Side-chain swaps in a nanobody against a RidA family protein

The starting design was a 119-residue nanobody, modelled against a mostly helical face of a RidA family protein using all three CDRs and part of its framework. Every structure and binding outcome here was computed, not measured.

Target: MSGVRQISSGSSFEALAGYSRAVVDGDWIHVSGTTGFDYLDMSIVDDAVQQTHQCFSNISAALAQADASLDDVVRVRYLLSDASLFAQVAPIFGHYFARARPAATAMVVGLIDPRMKIEIEVTARRGASSGA

Starting nanobody: QVQLVESGGGLVQAGGSLRLSCAASGSITDDDYVGWYRQAPGKQRELVAAIFGDDTTQYADSVKGRFTISRDNAKNTVYLQMNSLKPGDTAVYYCNLEKKERGRYYGYWGQGTQVTVSS

Here is the predicted structure of the unmutated complex.
Amino acid sequence: MSGVRQISSGSSFEALAGYSRAVVDGDWIHVSGTTGFDYLDMSIVDDAVQQTHQCFSNISAALAQADASLDDVVRVRYLLSDASLFAQVAPIFGHYFARARPAATAMVVGLIDPRMKIEIEVTARRGASSGA
Amino acid sequence: QVQLVESGGGLVQAGGSLRLSCAASGSITDDDYVGWYRQAPGKQRELVAAIFGDDTTQYADSVKGRFTISRDNAKNTVYLQMNSLKPGDTAVYYCNLEKKERGRYYGYWGQGTQVTVSS
């Protein structure tokens, strides 16, 4: 019998704020809101397209620790700092989710760090990509 | 690790053309995203053109109709054809590859090639 498993990025903020990079509950993987920071050095570039690529790199790394990939994503939420960013970044969403085509929400919200232009939250189900 | 080497930059008069090349040390496949960025002195790096795995392209508004991105996966090379160049196109141009490797995605960058457009 397995309970939930926590996946960590090693960040001290996870301990401080009491959250995990992702939580694995059976075949379900709940990935925390993921930013365009490079978590190795906590740097972030200003460009929204580059931040978006970094979000997906960070998410795919977290999913890989749960033996899953972006193709297993069934739900996504895009949190944008400004509506004008959507036209720039939407084609990138299509690139990464060409196979998975998850249920999606996009919204404009204030983000915790003013340098952040996008934050992405996903839910995946291991094995979703192998179904017909 | 993939290495990217840009070439084809130089000095050109306004209205002229240049073709930039980006040679990758590893394969470029239809799962990959390739972009050209540029950075002028005192400015932030900005996207110029991108080509997606399905050959869909995206261009910055300032270069639409003048620049064309293409790729040759057999040669592991990406090109940026730059026509009708303007002094405002002066920048260091960087190749970016967002590569899928064993289910994960990694970003790679070249060292850049200088493009200078004289008036």
């Amino acid at each position: 019998m397995s309970g939930v498993r926590q996946i960590s990025s090693g960040s001290s903020f996870e301990a401080l704020a009491g959250y995990s990079r992702a939580v694995v509950d059976g075949d379900w993987i709940h990935v925390s809101g993921t930013t365009g920071f490079d978590y190795l050095d906590m740097s972030i570039v200003d460009d929204a397209v580059q931040q978006t690529h970094q979000c997906f790199s960070n998410i795919s790394a977290a999913l890989a620790q749960a033996d899953a990939s972006l193709d297993d994503v069934v739900r996504v939420r895009y949190l944008l700092s400004d509506a004008s960013l959507f036209a720039q970044v939407a084609p990138i969403f299509g690139h990464y989710f060409a196979r998975a085509r998850p249920a999606a929400t996009a919204m404009v919200v204030g983000l915790i760090d003013p340098r952040m232009k996008i934050e992405i939250e996903v839910t995946a189900r291991r094995g979703a990509s192998s179904g017909a | 690790q993939v290495q990217l080497v840009e070439s084809g930059g130089g000095l050109v008069q306004a209205g002229g053309s240049l073709r930039l090349s980006c040679a990758a040390s590893g394969s470029i496949t239809d799962d990959d995203y390739v972009g050209w960025y540029r950075q002028a002195p005192g400015k932030q790096r900005e996207l110029v053109a991108a080509i997606f795995g399905d050959d869909t392209t995206q261009y910055a508004d300032s270069v639409k109709g003048r620049f064309t991105i293409s790729r040759d996966n057999a040669k592991n090379t990406v090109y940026l054809q730059m026509n009708s160049l303007k002094p405002g196109d002066t920048a260091v141009y960087y190749c970016n590859l967002e590569k899928k490797e064993r289910g994960r995605y990694y970003g790679y960058w070249g060292q850049g090639t200088q493009v200078t457009v004289s008036s």

Numbering runs sequentially along each chain, not by an antibody scheme. In CDR1, D31 formed a salt bridge with target R99, and Y33 lay against target H53 and H95. In CDR2, F52 covered target P91, I92 and H95. In CDR3, E98 met target H53, while Y105 made backbone hydrogen bonds to target S57 and S60 and nestled against L70 and Y96. Framework residues rested on target D46, V49 and Q50.

The first candidate swapped Y to K at position 33, and the model expected greatly diminished binding. No reliable pose emerged. The ring had sat against target H53 and H95, so a charged, flexible lysine was probably a poor substitute for its nonpolar surface.

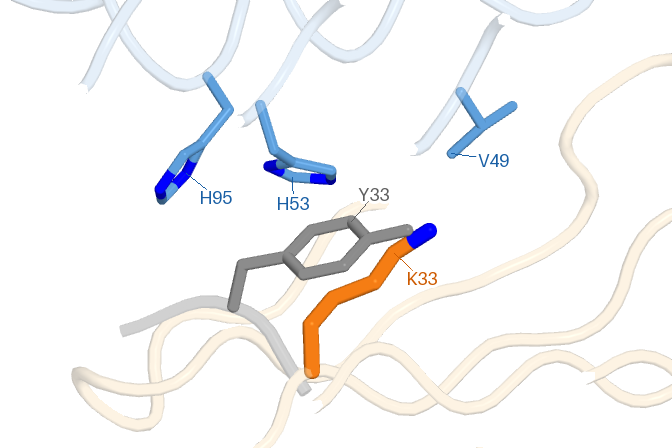
Y to K at position 33, with the old side chain gray, the new one orange, and target V49, H53 and H95 blue. In every panel, a dashed line is a polar contact in that particular model; the text counts only contacts that most of the models share.

Next came V to A at position 34, D to S at 54 and E to Y at 98, with a favorable predicted effect. Only 98 steadily touched the target, meeting H53 before and after; a ring may suit that histidine better than a carboxylate, though no swap was isolated. Binder Y33 gained target I92, and binder K100 no longer sat near the like charge of target R99, while contacts to target S60 and A64 lapsed. This became the working design.

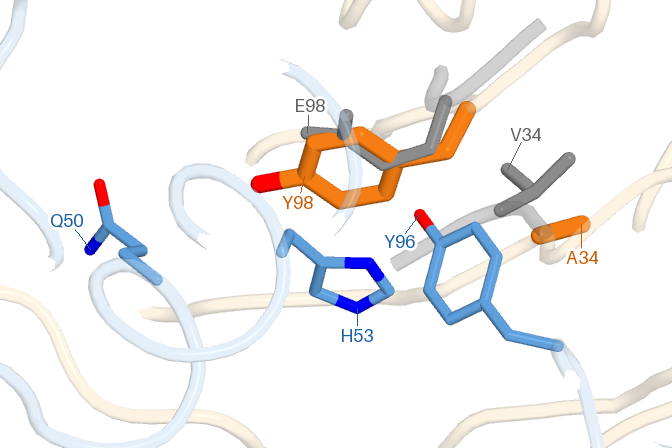
E to Y at position 98 and V to A at 34, with target Q50, H53 and Y96.

With R to V at position 104, the binder outperformed the working design in the prediction. Both residues leaned on target A61, where a compact nonpolar group plausibly fitted better than a long charged one. Binder Y105 recovered its hydrogen bond to target S60, although K100 again approached target R99. The swap was kept.

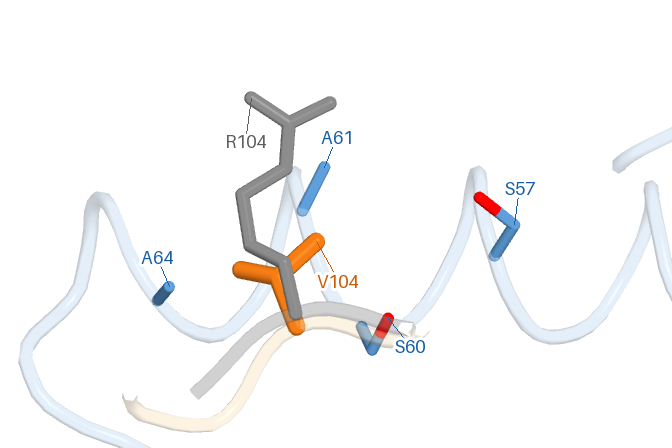
R to V at position 104, with target S57, S60, A61 and A64.

A candidate combining F to S at position 52, Y to V at 98 and V to L at 104 was classed as sharply reducing predicted affinity. It could not be placed reliably. Stripping the rings from target P91, H95 and H53 was a likely cause, though the larger leucine may have contributed.

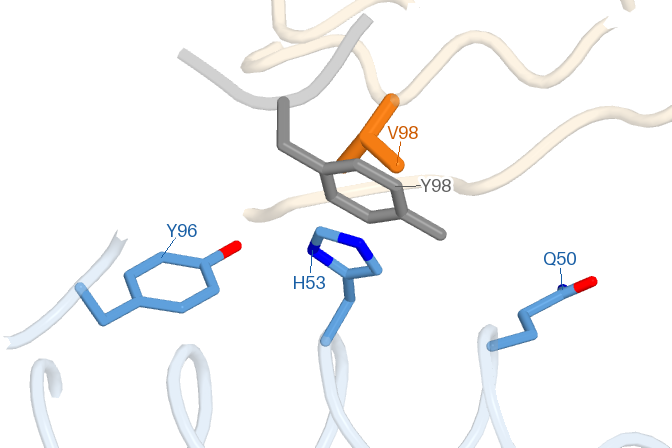
Y to V at position 98, with target Q50, H53 and Y96.

Once D to E was made at position 31, the binder was expected to grip about as tightly as the working design. The longer acid gave up the salt bridge to target R99 and only grazed H95, suggesting that the bridge was worth little. Aspartate stayed.

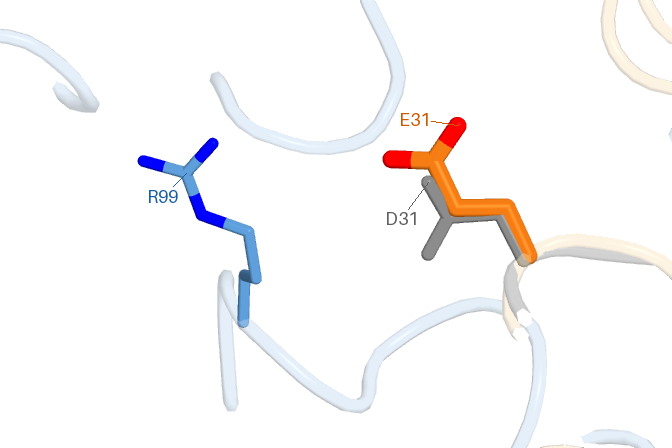
D to E at position 31, with target R99.

For D to N at position 32, F to I at 52 and G to Q at 103, computed binding was on par with the working design. Position 32 still brushed target H95, I52 kept target H95 but lost P91, and Q103 reached target S69 where glycine had skimmed S60. New hydrogen bonds to target Q50 may have offset lost contacts with V49, H95 and R99. Nothing was carried forward.

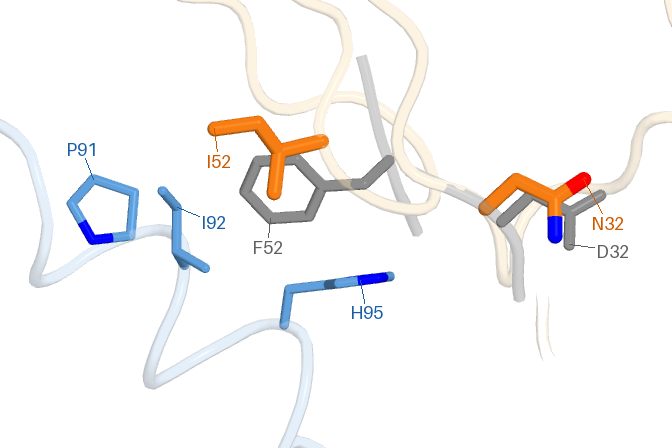
F to I at position 52 and D to N at 32, with target P91, I92 and H95.

Given Y to I at position 33, the model expected improved binding. Isoleucine kept target H53 and H95 and traded I92 for Y96, while binder F52 picked up I92. Binder D31 exchanged its salt bridge for a backbone hydrogen bond to target H95, and Y98 gained a hydrogen bond to target Q50. The smaller hydrophobe may have let its neighbours settle, despite a lost hydrogen bond to target D46. This became the working design.

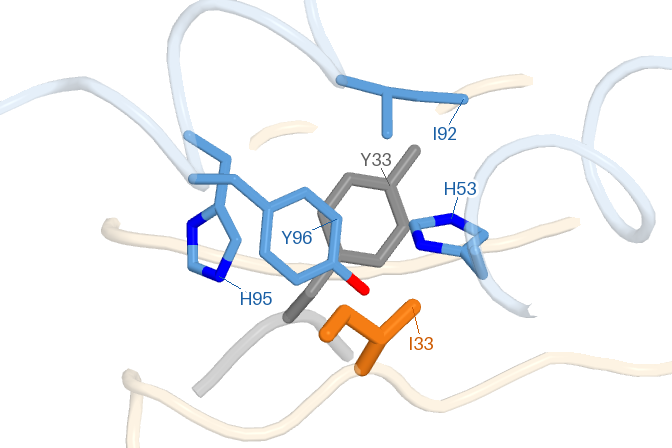
Y to I at position 33, with target H53, I92, H95 and Y96.

The predicted effect of D to Y at position 30, D to F at 31 and F to I at 52 was unfavorable. Neither new ring found a lasting partner, position 31 lost its hydrogen bond to target H95, and I52 traded target P91 for H53. A new bond from binder D32 to target H95 apparently did not compensate, and the set was dropped.

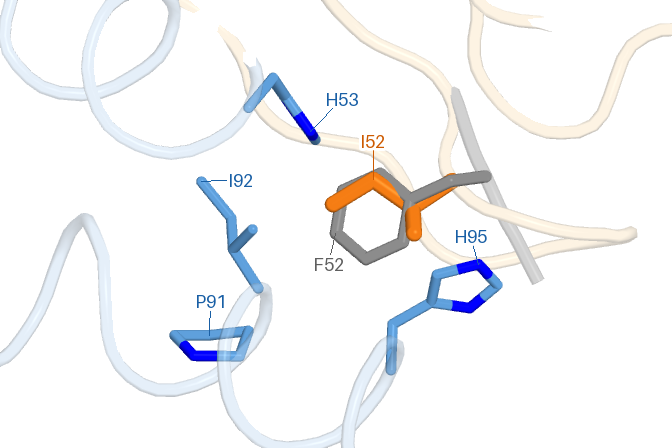
F to I at position 52, with target H53, P91, I92 and H95.

With Y to Q at position 98, the binder was predicted to fall far short of the working design. No dependable pose remained. Tyrosine had hydrogen-bonded to target Q50 and Q54 while lying across H53, Q54 and S57. Glutamine can also form hydrogen bonds, so the ring's breadth and reach were probably what it lacked.

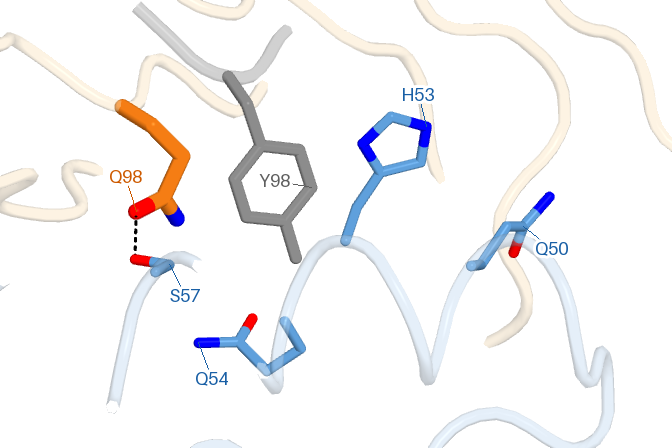
Y to Q at position 98, with target Q50, H53, Q54 and S57.

Combining Y to Q at position 98, G to L at 103 and Y to D at 105 was classed as greatly reducing predicted affinity. The model found no convincing arrangement. Aspartate would poorly replace a ring against target L70 and Y96, but the swap at 98 had already been very damaging alone.

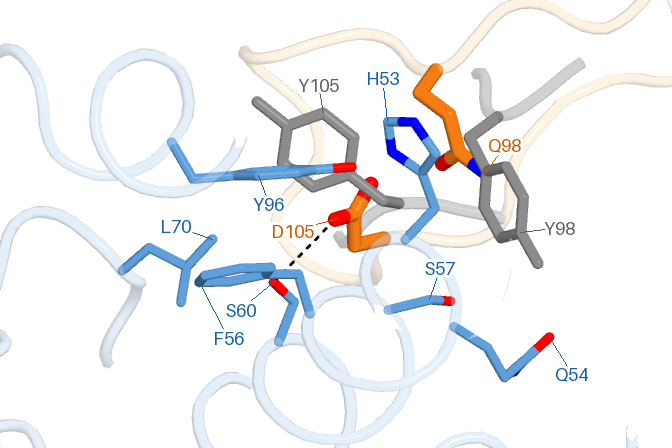
Y to D at position 105 and Y to Q at 98, with target H53, Q54, S57, S60, L70 and Y96.

After F to M at position 52, V to E at 104 and Y to H at 105, the binder was expected to grip far more loosely than the working design. Methionine preserved phenylalanine's contacts. E104 lost target S60 and brought a charge beside A61 and A64, while H105 kept its backbone bonds but no longer pressed against target S57 and L70. That pointed to CDR3 without proving it responsible.

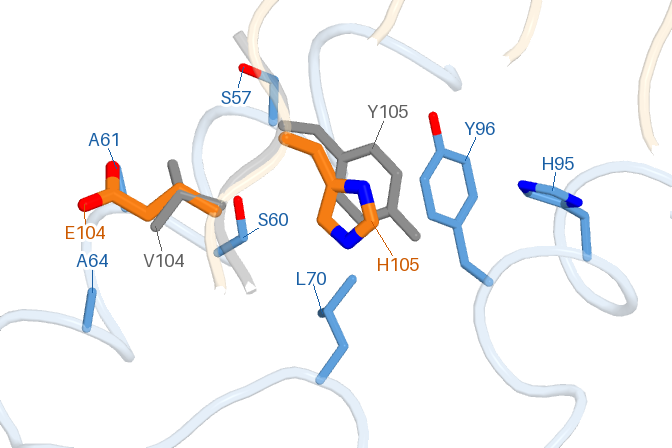
Y to H at position 105 and V to E at 104, with target S57, S60, A61, A64, L70 and Y96.

For D to T at position 31, computed binding was much weaker than the working design's. No trustworthy pose was found. Aspartate's link to target H95 had been a backbone hydrogen bond, so the contacts did not readily explain so large a loss.

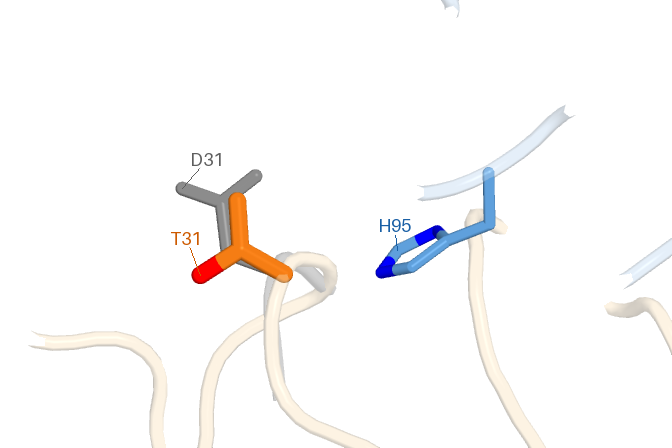
D to T at position 31, laid onto the earlier design's pose, with target H95.

Given K to L at position 100, the model expected essentially unaltered binding. Leucine removed the positive charge near target R99 but made no stable contact of its own, suggesting that the repulsion had been mild. Lysine stayed.

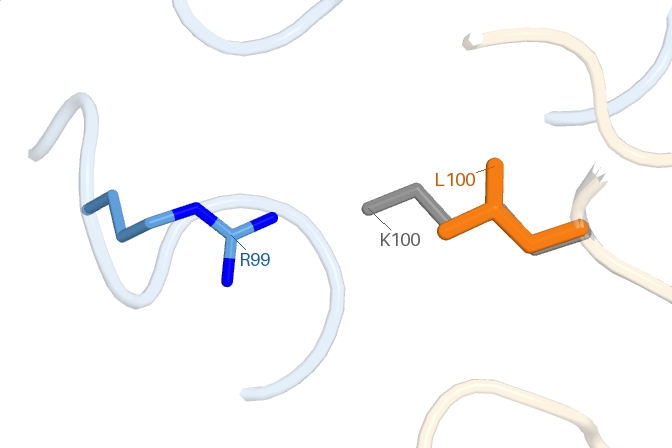
K to L at position 100, with target R99.

Together, T to S at position 29, I to Y at 33 and Y to Q at 98 had an unfavorable predicted effect. Position 29 stayed off the interface, Y33 moved from target Y96 back to I92, and Q98 held only target H53, without tyrosine's hydrogen bonds. The loss was milder than with Q98 alone, perhaps because a ring at 33 partly covered for the missing one.

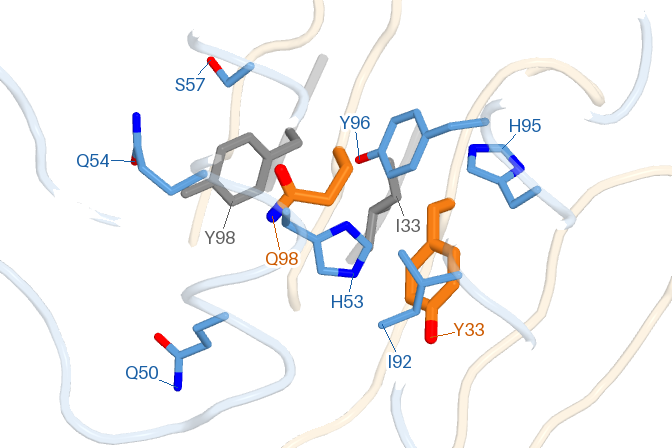
Y to Q at position 98 and I to Y at 33, with target Q50, H53, Q54, I92, H95 and Y96.

With V to W at position 104, the binder greatly underperformed the working design in the prediction. Valine had fitted against target S60 and A61, whereas the tryptophan variant had no settled pose, probably because its bulk crowded that helix.

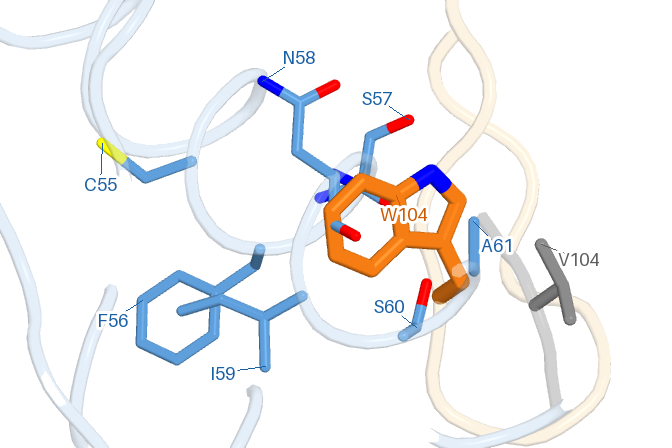
V to W at position 104, laid onto the earlier design's pose, with target S57, S60 and A61.

The best design carried V to A at position 34, D to S at 54, E to Y at 98, R to V at 104 and Y to I at 33. Its predicted binding was far better than the start's, with a confidently modelled interface.

Final nanobody: QVQLVESGGGLVQAGGSLRLSCAASGSITDDDIAGWYRQAPGKQRELVAAIFGSDTTQYADSVKGRFTISRDNAKNTVYLQMNSLKPGDTAVYYCNLYKKERGVYYGYWGQGTQVTVSS

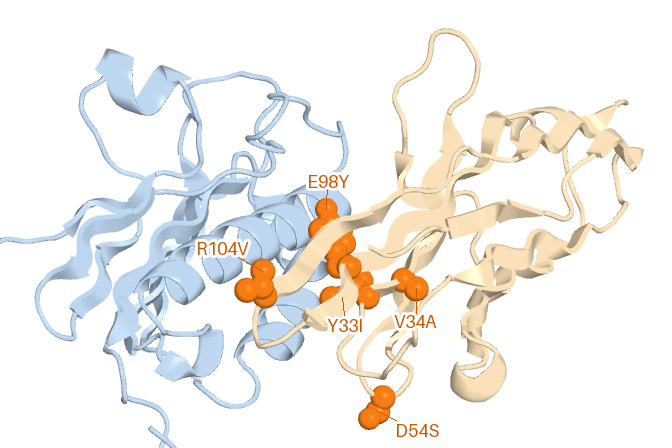
The final complex, with the target pale blue, the binder pale orange and the side chains that differ from the start as orange spheres.

For this target, the predictions favor tyrosine at binder position 98, spanning target Q50, H53, Q54 and S57, and compact hydrophobes at 33 and 104, facing target H53, H95 and Y96 and target S60 and A61, respectively. They also favor keeping D31 beside target H95 and, on evidence from combined swaps only, Y105 against target L70 and Y96 and a sizeable hydrophobe at 52. Tuning charge around target R99 appears to offer little. They argue against lysine at 33, threonine at 31, losing the ring at 98, and great bulk or, probably, charge at 104.